# A nanobody against the C-terminal domain of a RodZ-like protein

The target was a bacterial protein containing a RodZ-like C-terminal domain. The site spanned the face of several β-strands and the loops beside them.

Target sequence: MATPSPSEAVKRPQIPAKYVLTVSAQEDSWIKVSIDQGTPSEHTLKAGGQIRLEGQNGFNLLIGNAGGIRLNLDGKPVQVPGKRGEVVNLHLP

Starting nanobody (VHH): EVQLVESGGGLVQPGGSLRLSCVGSGRTLRDYAMGWYRQAPGQEPEFLARIFPAGSTIYADSVKGRFTISRDLAKSTVYLQMDYLKPEDTAVYYCNAVGFEEPKPAWGQGTQVTVSS

This is the structural model for those sequences.
């Protein structure tokens, strides 16, 4: 005599094969980023600009205008410390 | 490590101009985000301008249109051109350098700018 629970194996909606970081500029700015401890790349961003970065383990960022940059990691906003014009280093996740 | 030395400060009348220089040694400045700050007695340091490795620039609203940051990589020098100076611009001016693999900025010793009649 068994009363099986009415549950299904529901796949989780996110499959973490990699991280997706979206960098949005509210003001002209610049970043330097290392993806998965790889070779750094530079990105100049104009106000309104956006770039999408993909990594397996994470990101190390140098953000040249902290108040002018917004970050979104896998759909979730990430706080960027610092004021307009400040340069900050940030490791994600 | 990069070492920075500011120069070009001095006494200037209101409405005048000065160009500050920040000479780096030990490393090329190509890969650094270079900036200028100032500090008046009893106040917190104020960000003024930054030039990034790719050459783009940003400015604090308080000096936009009056101050211009530039650099000469061959001379390892960053400049701050200051026009239409006001008594409120009186401060010690510092440059700094921030590198990707260096968690702390490098700072110069500062150069005094005094705007007075």
């Amino acid at each position: 005599m068994a009363t099986p629970s009415p549950s299904e194996a529901v796949k989780r909606p996110q499959i973490p094969a990699k991280y997706v970081l979206t960098v949005s500029a509210q003001e002209d700015s610049w970043i330097k980023v290392s993806i998965d401890q790889g070779t750094p790349s530079e990105h100049t961003l104009k106000a309104g600009g956006q770039i999408r970065l993909e990594g397996q383990n994470g990101f190390n960022l140098l953000i040249g205008n902290a108040g002018g940059i917004r970050l979104n990691l896998d759909g979730k906003p990430v706080q960027v410390p610092g004021k307009r014009g400040e340069v900050v280093n940030l490791h994600l996740p | 490590e990069v070492q920075l030395v500011e120069s070009g400060g001095g006494l200037v009348q209101p409405g005048g101009s000065l160009r500050l220089s920040c000479v780096g040694s030990g490393r090329t400045l190509r890969d650094y985000a270079m900036g200028w700050y100032r500090q008046a007695p009893g106040q917190e340091p104020e960000f003024l301008a930054r030039i990034f490795p790719a050459g783009s620039t940003i400015y604090a609203d308080s000096v936009k249109g009056r101050f211009t940051i530039s650099r000469d990589l061959a001379k390892s020098t960053v400049y701050l051109q200051m026009d239409y100076l006001k008594p409120e611009d009186t401060a010690v001016y510092y440059c700094n350098a921030v590198g990707f693999e260096e968690p702390k900025p490098a700072w110069g010793q500062g150069t005094q700018v005094t705007v007075s009649s």

Numbering runs sequentially along each chain, without an antibody scheme. All structures and outcomes here are computational predictions, and none was measured experimentally.

At the start, the binder's CDR2 set Phe52 and Pro53 against target Trp30, while its Arg50 hydrogen-bonded to the backbone of target Gly85. From CDR3, Val98 and Phe100 met target Leu62, and framework Asp61 formed a salt bridge with target Arg84. Each design introduced swaps into the baseline, meaning the best binder so far.

## The strands around target Lys32

With p.Arg50Leu + p.Ser56Asp + p.Phe100His, the nanobody was about as likely to bind as before, by the model. Binder Leu50 lost the hydrogen bond to target Gly85, but binder Tyr37 supplied one, and Asp56 bonded to target Thr44. His100 stayed against target Leu62 and added bonds to the backbone of target Lys32 and Asn60. The new polar contacts brought no net gain, so the starting sequence remained the baseline.

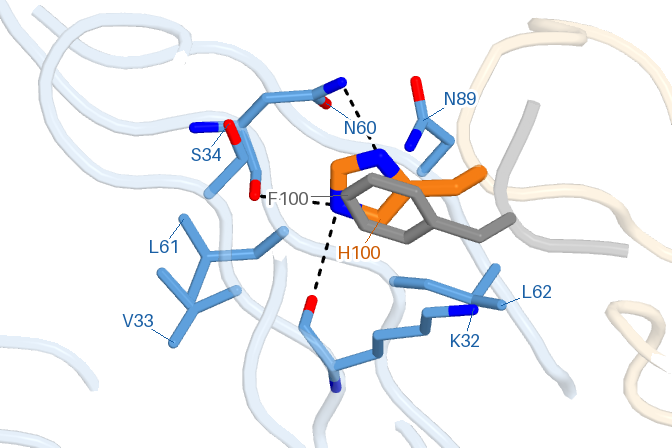
The p.Phe100His swap near target Lys32, Asn60 and Leu62, with the old side chain gray, the new one orange and target residues blue. Each close-up shows one of several predicted models, with close polar atoms joined by dashes; a bond that most other predictions lack is treated as absent in the text.

The design p.Thr28Ser + p.Ser56Gly + p.Phe100Ile was expected to hurt. The model could not place it reliably, leaving no new contacts to inspect. Of the original residues, only Phe100 had made substantial contact with the target, but the loss could not be assigned to one swap.

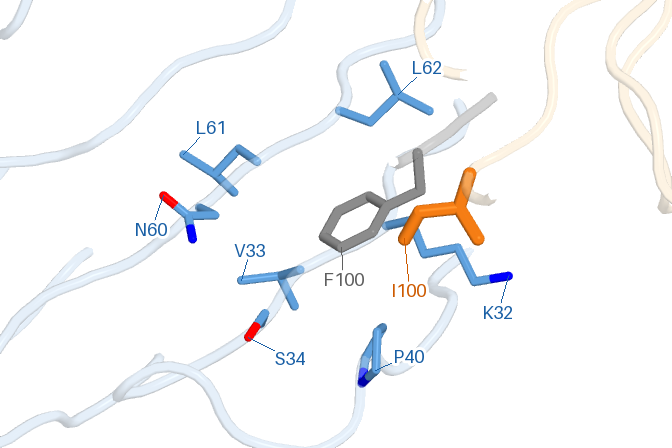
The p.Phe100Ile swap beside target Lys32, Ser34, Pro40 and Leu62.

## The surface around target Trp30

On its own, p.Pro53Tyr made binding less likely, by the model. The binder's proline had rested on target Trp30, and with tyrosine no dependable complex emerged. The larger ring may not have fitted, or CDR2 may have needed proline's restricted backbone.

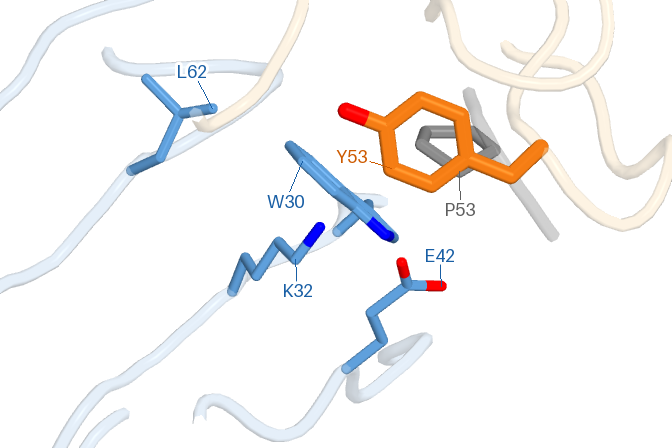
The p.Pro53Tyr swap with target Trp30, Lys32, Glu42 and Leu62.

The single swap p.Phe52Val was expected to hurt badly. Binder Phe52 had lain against target Trp30 and Gly64, whereas the variant found no convincing position. Valine is also hydrophobic, so the ring's reach or flat shape probably mattered.

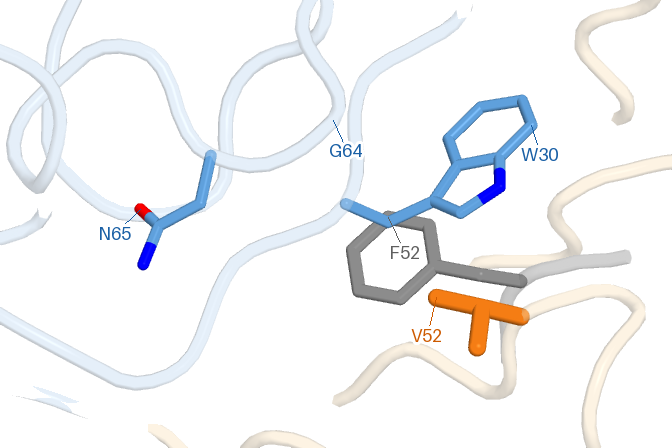
The p.Phe52Val swap next to target Trp30, Gly64 and Asn65.

Combining p.Phe52Asn + p.Gly99Ser + p.Phe100Leu left the design less likely to bind in the model. It removed the rings that had faced target Trp30 and Leu62, and its placement was uncertain. Losing binder Phe52 was a plausible cause, though the CDR3 swaps could have contributed.

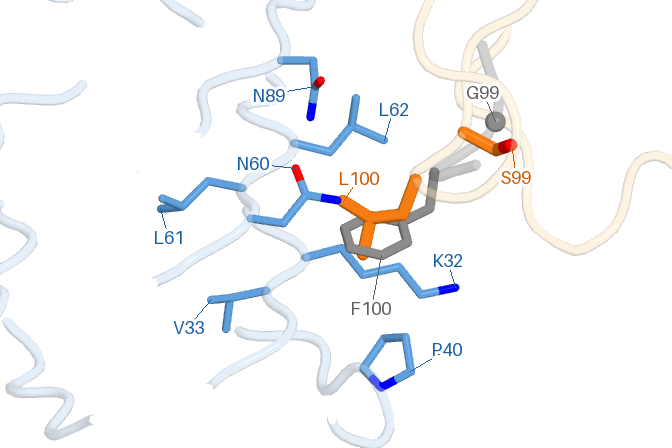
The p.Phe100Leu and p.Gly99Ser swaps near target Lys32, Leu62 and Asn89.

The design p.Ala33Leu + p.Ala54Asp + p.Pro103Leu was expected to help greatly, and it became the baseline. In CDR1, Ala33 had only grazed target Val87, whereas Leu33 reached both Val87 and Trp30. Binder Asp54 hydrogen-bonded to target Thr44, and Leu103 met target Asn89 where proline had made no lasting contact.

Nearby, binder Val98 left target Leu62, and Phe100 traded target Pro40 for Trp30. The longer side chains seemed to fill unused space at the interface, although their individual shares were unknown.

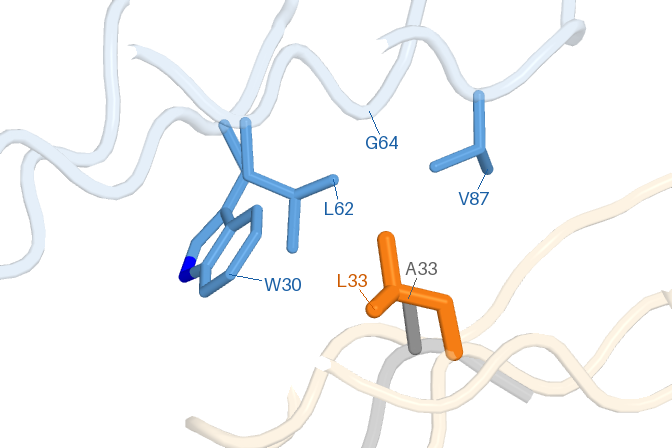
The p.Ala33Leu swap among target Trp30, Leu62, Gly64 and Val87.

Against this baseline, p.Phe52Leu + p.Pro53Leu + p.Phe100His was far less likely to bind, by the model. Each replaced residue had touched target Trp30, and the variant could not be placed with confidence. Disturbing so much of the packing around that indole may have been the problem.

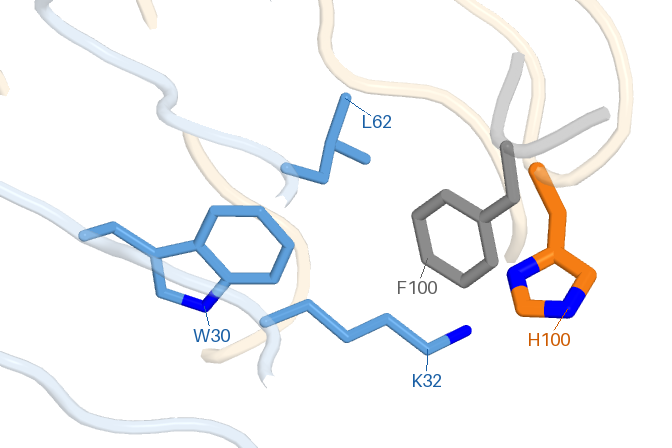
The p.Phe100His swap, with the variant laid onto the earlier design's pose, beside target Trp30, Lys32 and Leu62.

The swap p.Phe52Tyr was expected to make little difference and was not kept. Binder Tyr52 preserved the contacts with target Trp30 and Gly64 and added a hydrogen bond to the Gly64 backbone, while binder Phe100 slipped off Trp30. Set beside the valine result, this suggested that the aromatic ring was the useful feature and the hydroxyl merely tolerated.

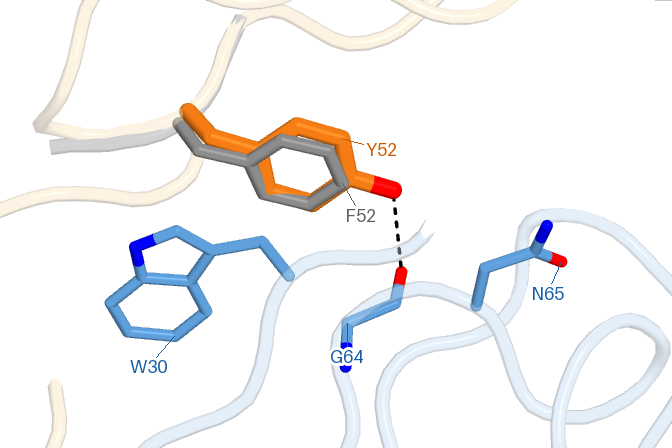
The p.Phe52Tyr swap with target Trp30, Gly64 and Asn65.

By the model, p.Leu33Met + p.Asp54Leu + p.Val98Tyr made binding much less likely. Binder Met33 extended its reach to target Leu62 and Gly64, and Tyr98 kept the contact with target Val87. Leu54 lost the hydrogen bond to target Thr44, leaving a greasy side chain beside polar ones. That may have been costly, but the contacts did not clearly explain so large a drop.

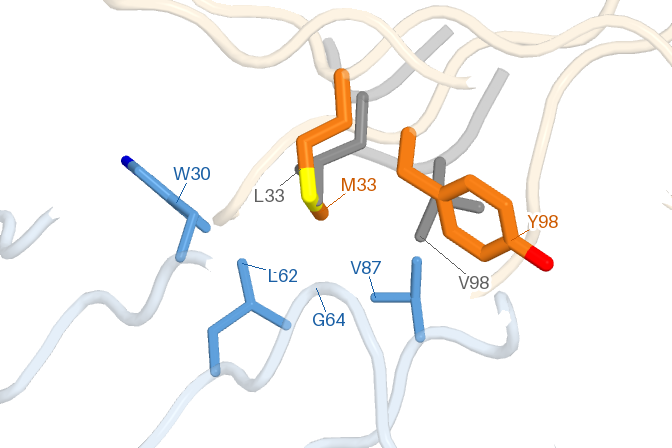
The p.Leu33Met and p.Val98Tyr swaps near target Trp30, Leu62, Gly64 and Val87.

Taken alone, p.Pro53Lys was expected to hurt severely. A compact ring against target Trp30 became a long, charged chain, and no reliable complex resulted, despite the opposite charge of nearby target Glu42. Since tyrosine had also fared poorly here, proline's small size or rigidity seemed important.

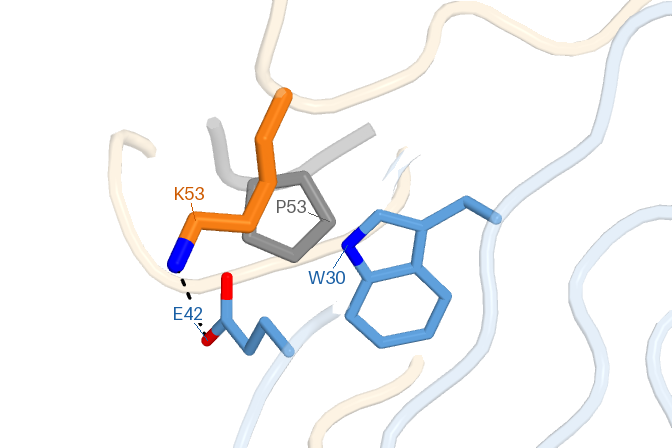
The p.Pro53Lys swap beside target Trp30 and Glu42.

## CDR3 and the surface around target Leu62

The design p.Phe52Leu + p.Ile58Tyr + p.Phe100Tyr came out of the model far less likely to bind. Binder Tyr58 hydrogen-bonded to the backbone of target Gly64 and Gly85, and Tyr100 to target Ser34 and Asn60. However, binder Leu52 no longer reached target Gly64, and binder Asp31 sat near the similarly charged target Glu42. Interface hydrogen bonds replace bonds to water, so they may have offered little compensation for the missing ring at position 52.

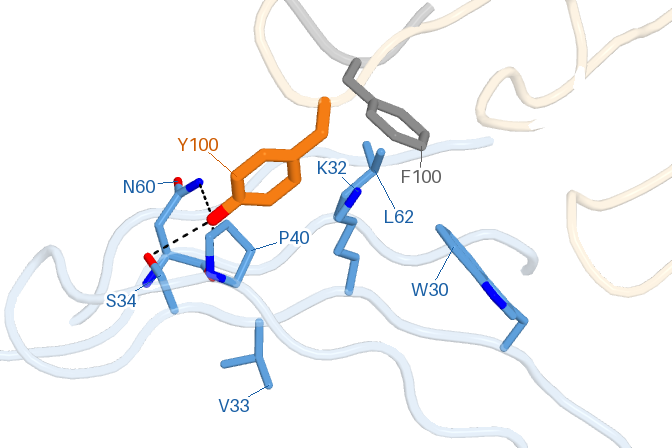
The p.Phe100Tyr swap among target Lys32, Ser34, Pro40, Asn60 and Leu62.

Together, p.Thr28Ser + p.Phe100Ser + p.Pro105Ser were expected to help, and all three entered the baseline. Binder Ser100 gave up the ring's packing against target Trp30, Lys32 and Leu62 and made a backbone hydrogen bond with Lys32. Binder Leu103 now also reached Leu62, while Ser28 and Ser105 made no stable contact. CDR3 may have settled differently against the strands. Whatever the cause, the broad contacts of Phe100 were dispensable in this setting.

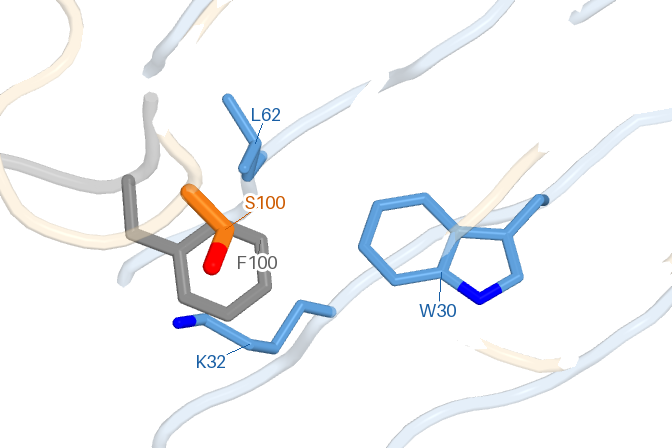
The p.Phe100Ser swap with target Trp30, Lys32 and Leu62.

Next came p.Leu33Ala + p.Asp54Ala + p.Leu103Pro, which was expected to hurt greatly. Restoring these starting residues took binder positions 33 and 103 out of contact and removed the hydrogen bond to target Thr44. Binder Val98 regained target Leu62, and Ile58 lost target Asp28. The trio thus still mattered as a group, even though binder Asp54 had lain close to another negative charge, target Glu42.

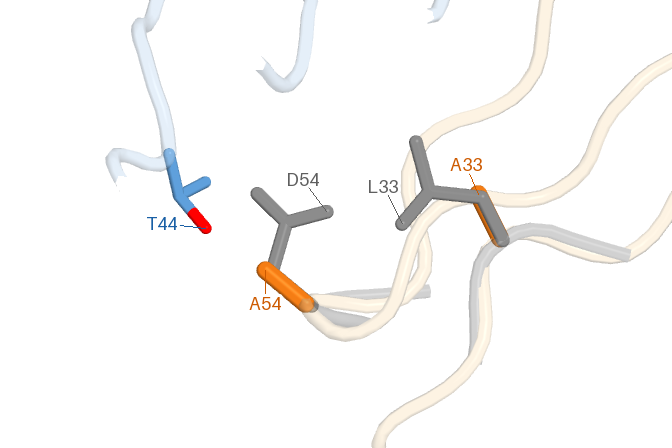
The p.Leu33Ala and p.Asp54Ala swaps, with the old binder laid onto the new pose and target Thr44 drawn.

## The target's loops and the interface rim

With p.Phe52Met + p.Ile58Thr + p.Leu103Arg, binding was much less likely, by the model. Binder Met52 still touched target Trp30 and Gly64. Thr58 lost target Asp28 but hydrogen-bonded to target Asn65, and Arg103 kept leucine's partners while bonding to target Asn89. These contacts did not account for the loss, though the flexibility of methionine and arginine may have carried a cost.

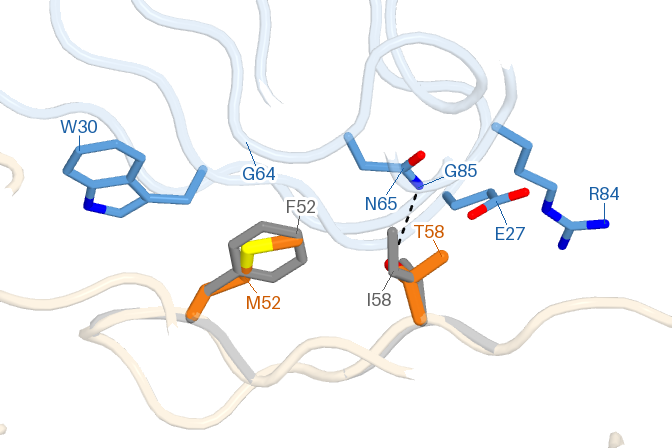
The p.Ile58Thr and p.Phe52Met swaps, with the old binder laid onto the new pose, near target Trp30, Gly64 and Asn65.

The combination p.Phe52Val + p.Ile58Tyr + p.Leu103Thr was expected to do considerable harm. Binder Val52 lost target Gly64, and Thr103 lost target Leu62. Binder Tyr58, Arg50 and Tyr37 gained hydrogen bonds to the target's loop backbone, but Arg50 left target Val87 and the salt bridge to target Arg84 broke. Valine at 52 had already been damaging alone, making it a likely contributor.

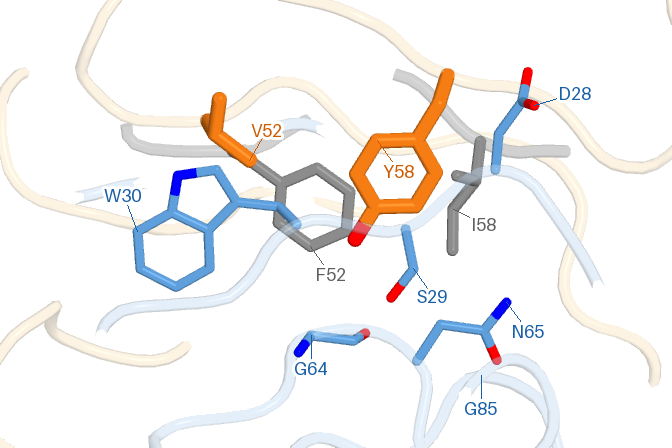
The p.Ile58Tyr and p.Phe52Val swaps beside target Asp28, Ser29, Trp30 and Gly64.

The single swap p.Glu102Ser made the design more likely to bind, by the model, and was kept. Neither residue at this CDR3 position made a persistent contact with the target, so contacts offered no explanation. Removing a negative charge or changing the loop's preferred shape might have helped.

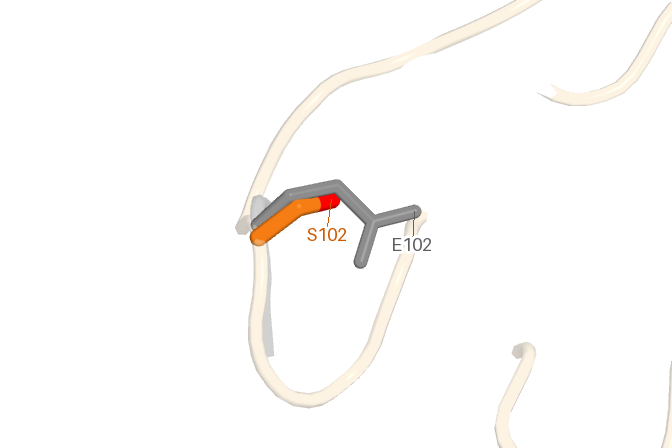
The p.Glu102Ser swap, with no target residue close enough to be drawn.

## The whole interface

The best design carried p.Thr28Ser + p.Ala33Leu + p.Ala54Asp + p.Phe100Ser + p.Glu102Ser + p.Pro103Leu + p.Pro105Ser. By the model, it was far more likely to bind than the starting nanobody, and its interface was confidently predicted.

Final sequence: EVQLVESGGGLVQPGGSLRLSCVGSGRSLRDYLMGWYRQAPGQEPEFLARIFPDGSTIYADSVKGRFTISRDLAKSTVYLQMDYLKPEDTAVYYCNAVGSESLKSAWGQGTQVTVSS

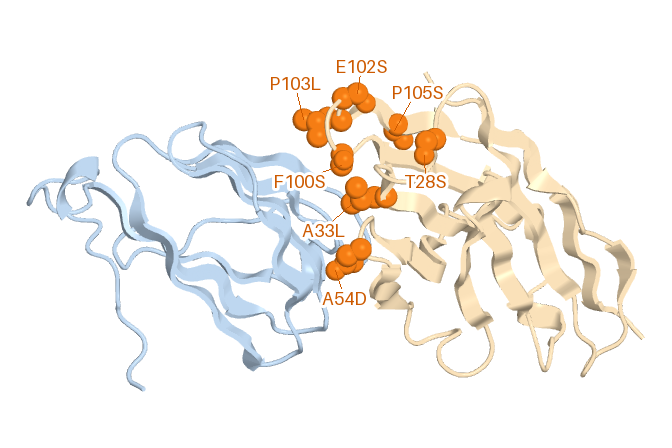
The whole final complex, with the target pale blue, the binder pale orange and side chains that differ from the start as orange spheres.

The predictions favored hydrophobic cover over target Trp30, Val87 and Leu62. On the binder, the clearest preferences were an aromatic ring at 52, either phenylalanine or tyrosine, and proline at 53. Leucines at 33 and 103, with Asp54 bonding to target Thr44, were favored as a set. Serine was preferred to glutamate at 102 and suited position 100 alongside Ser28 and Ser105. Binder Phe47, Arg50, Ile58, Asp61 and Val98 engaged the target's loops, though none was varied alone.

The predictions argued against non-aromatic residues at binder position 52, bulky or charged ones at 53, and undoing the set at 33, 54 and 103. Extra hydrogen bonds did not rescue any design that had given up the ring at 52 against target Trp30.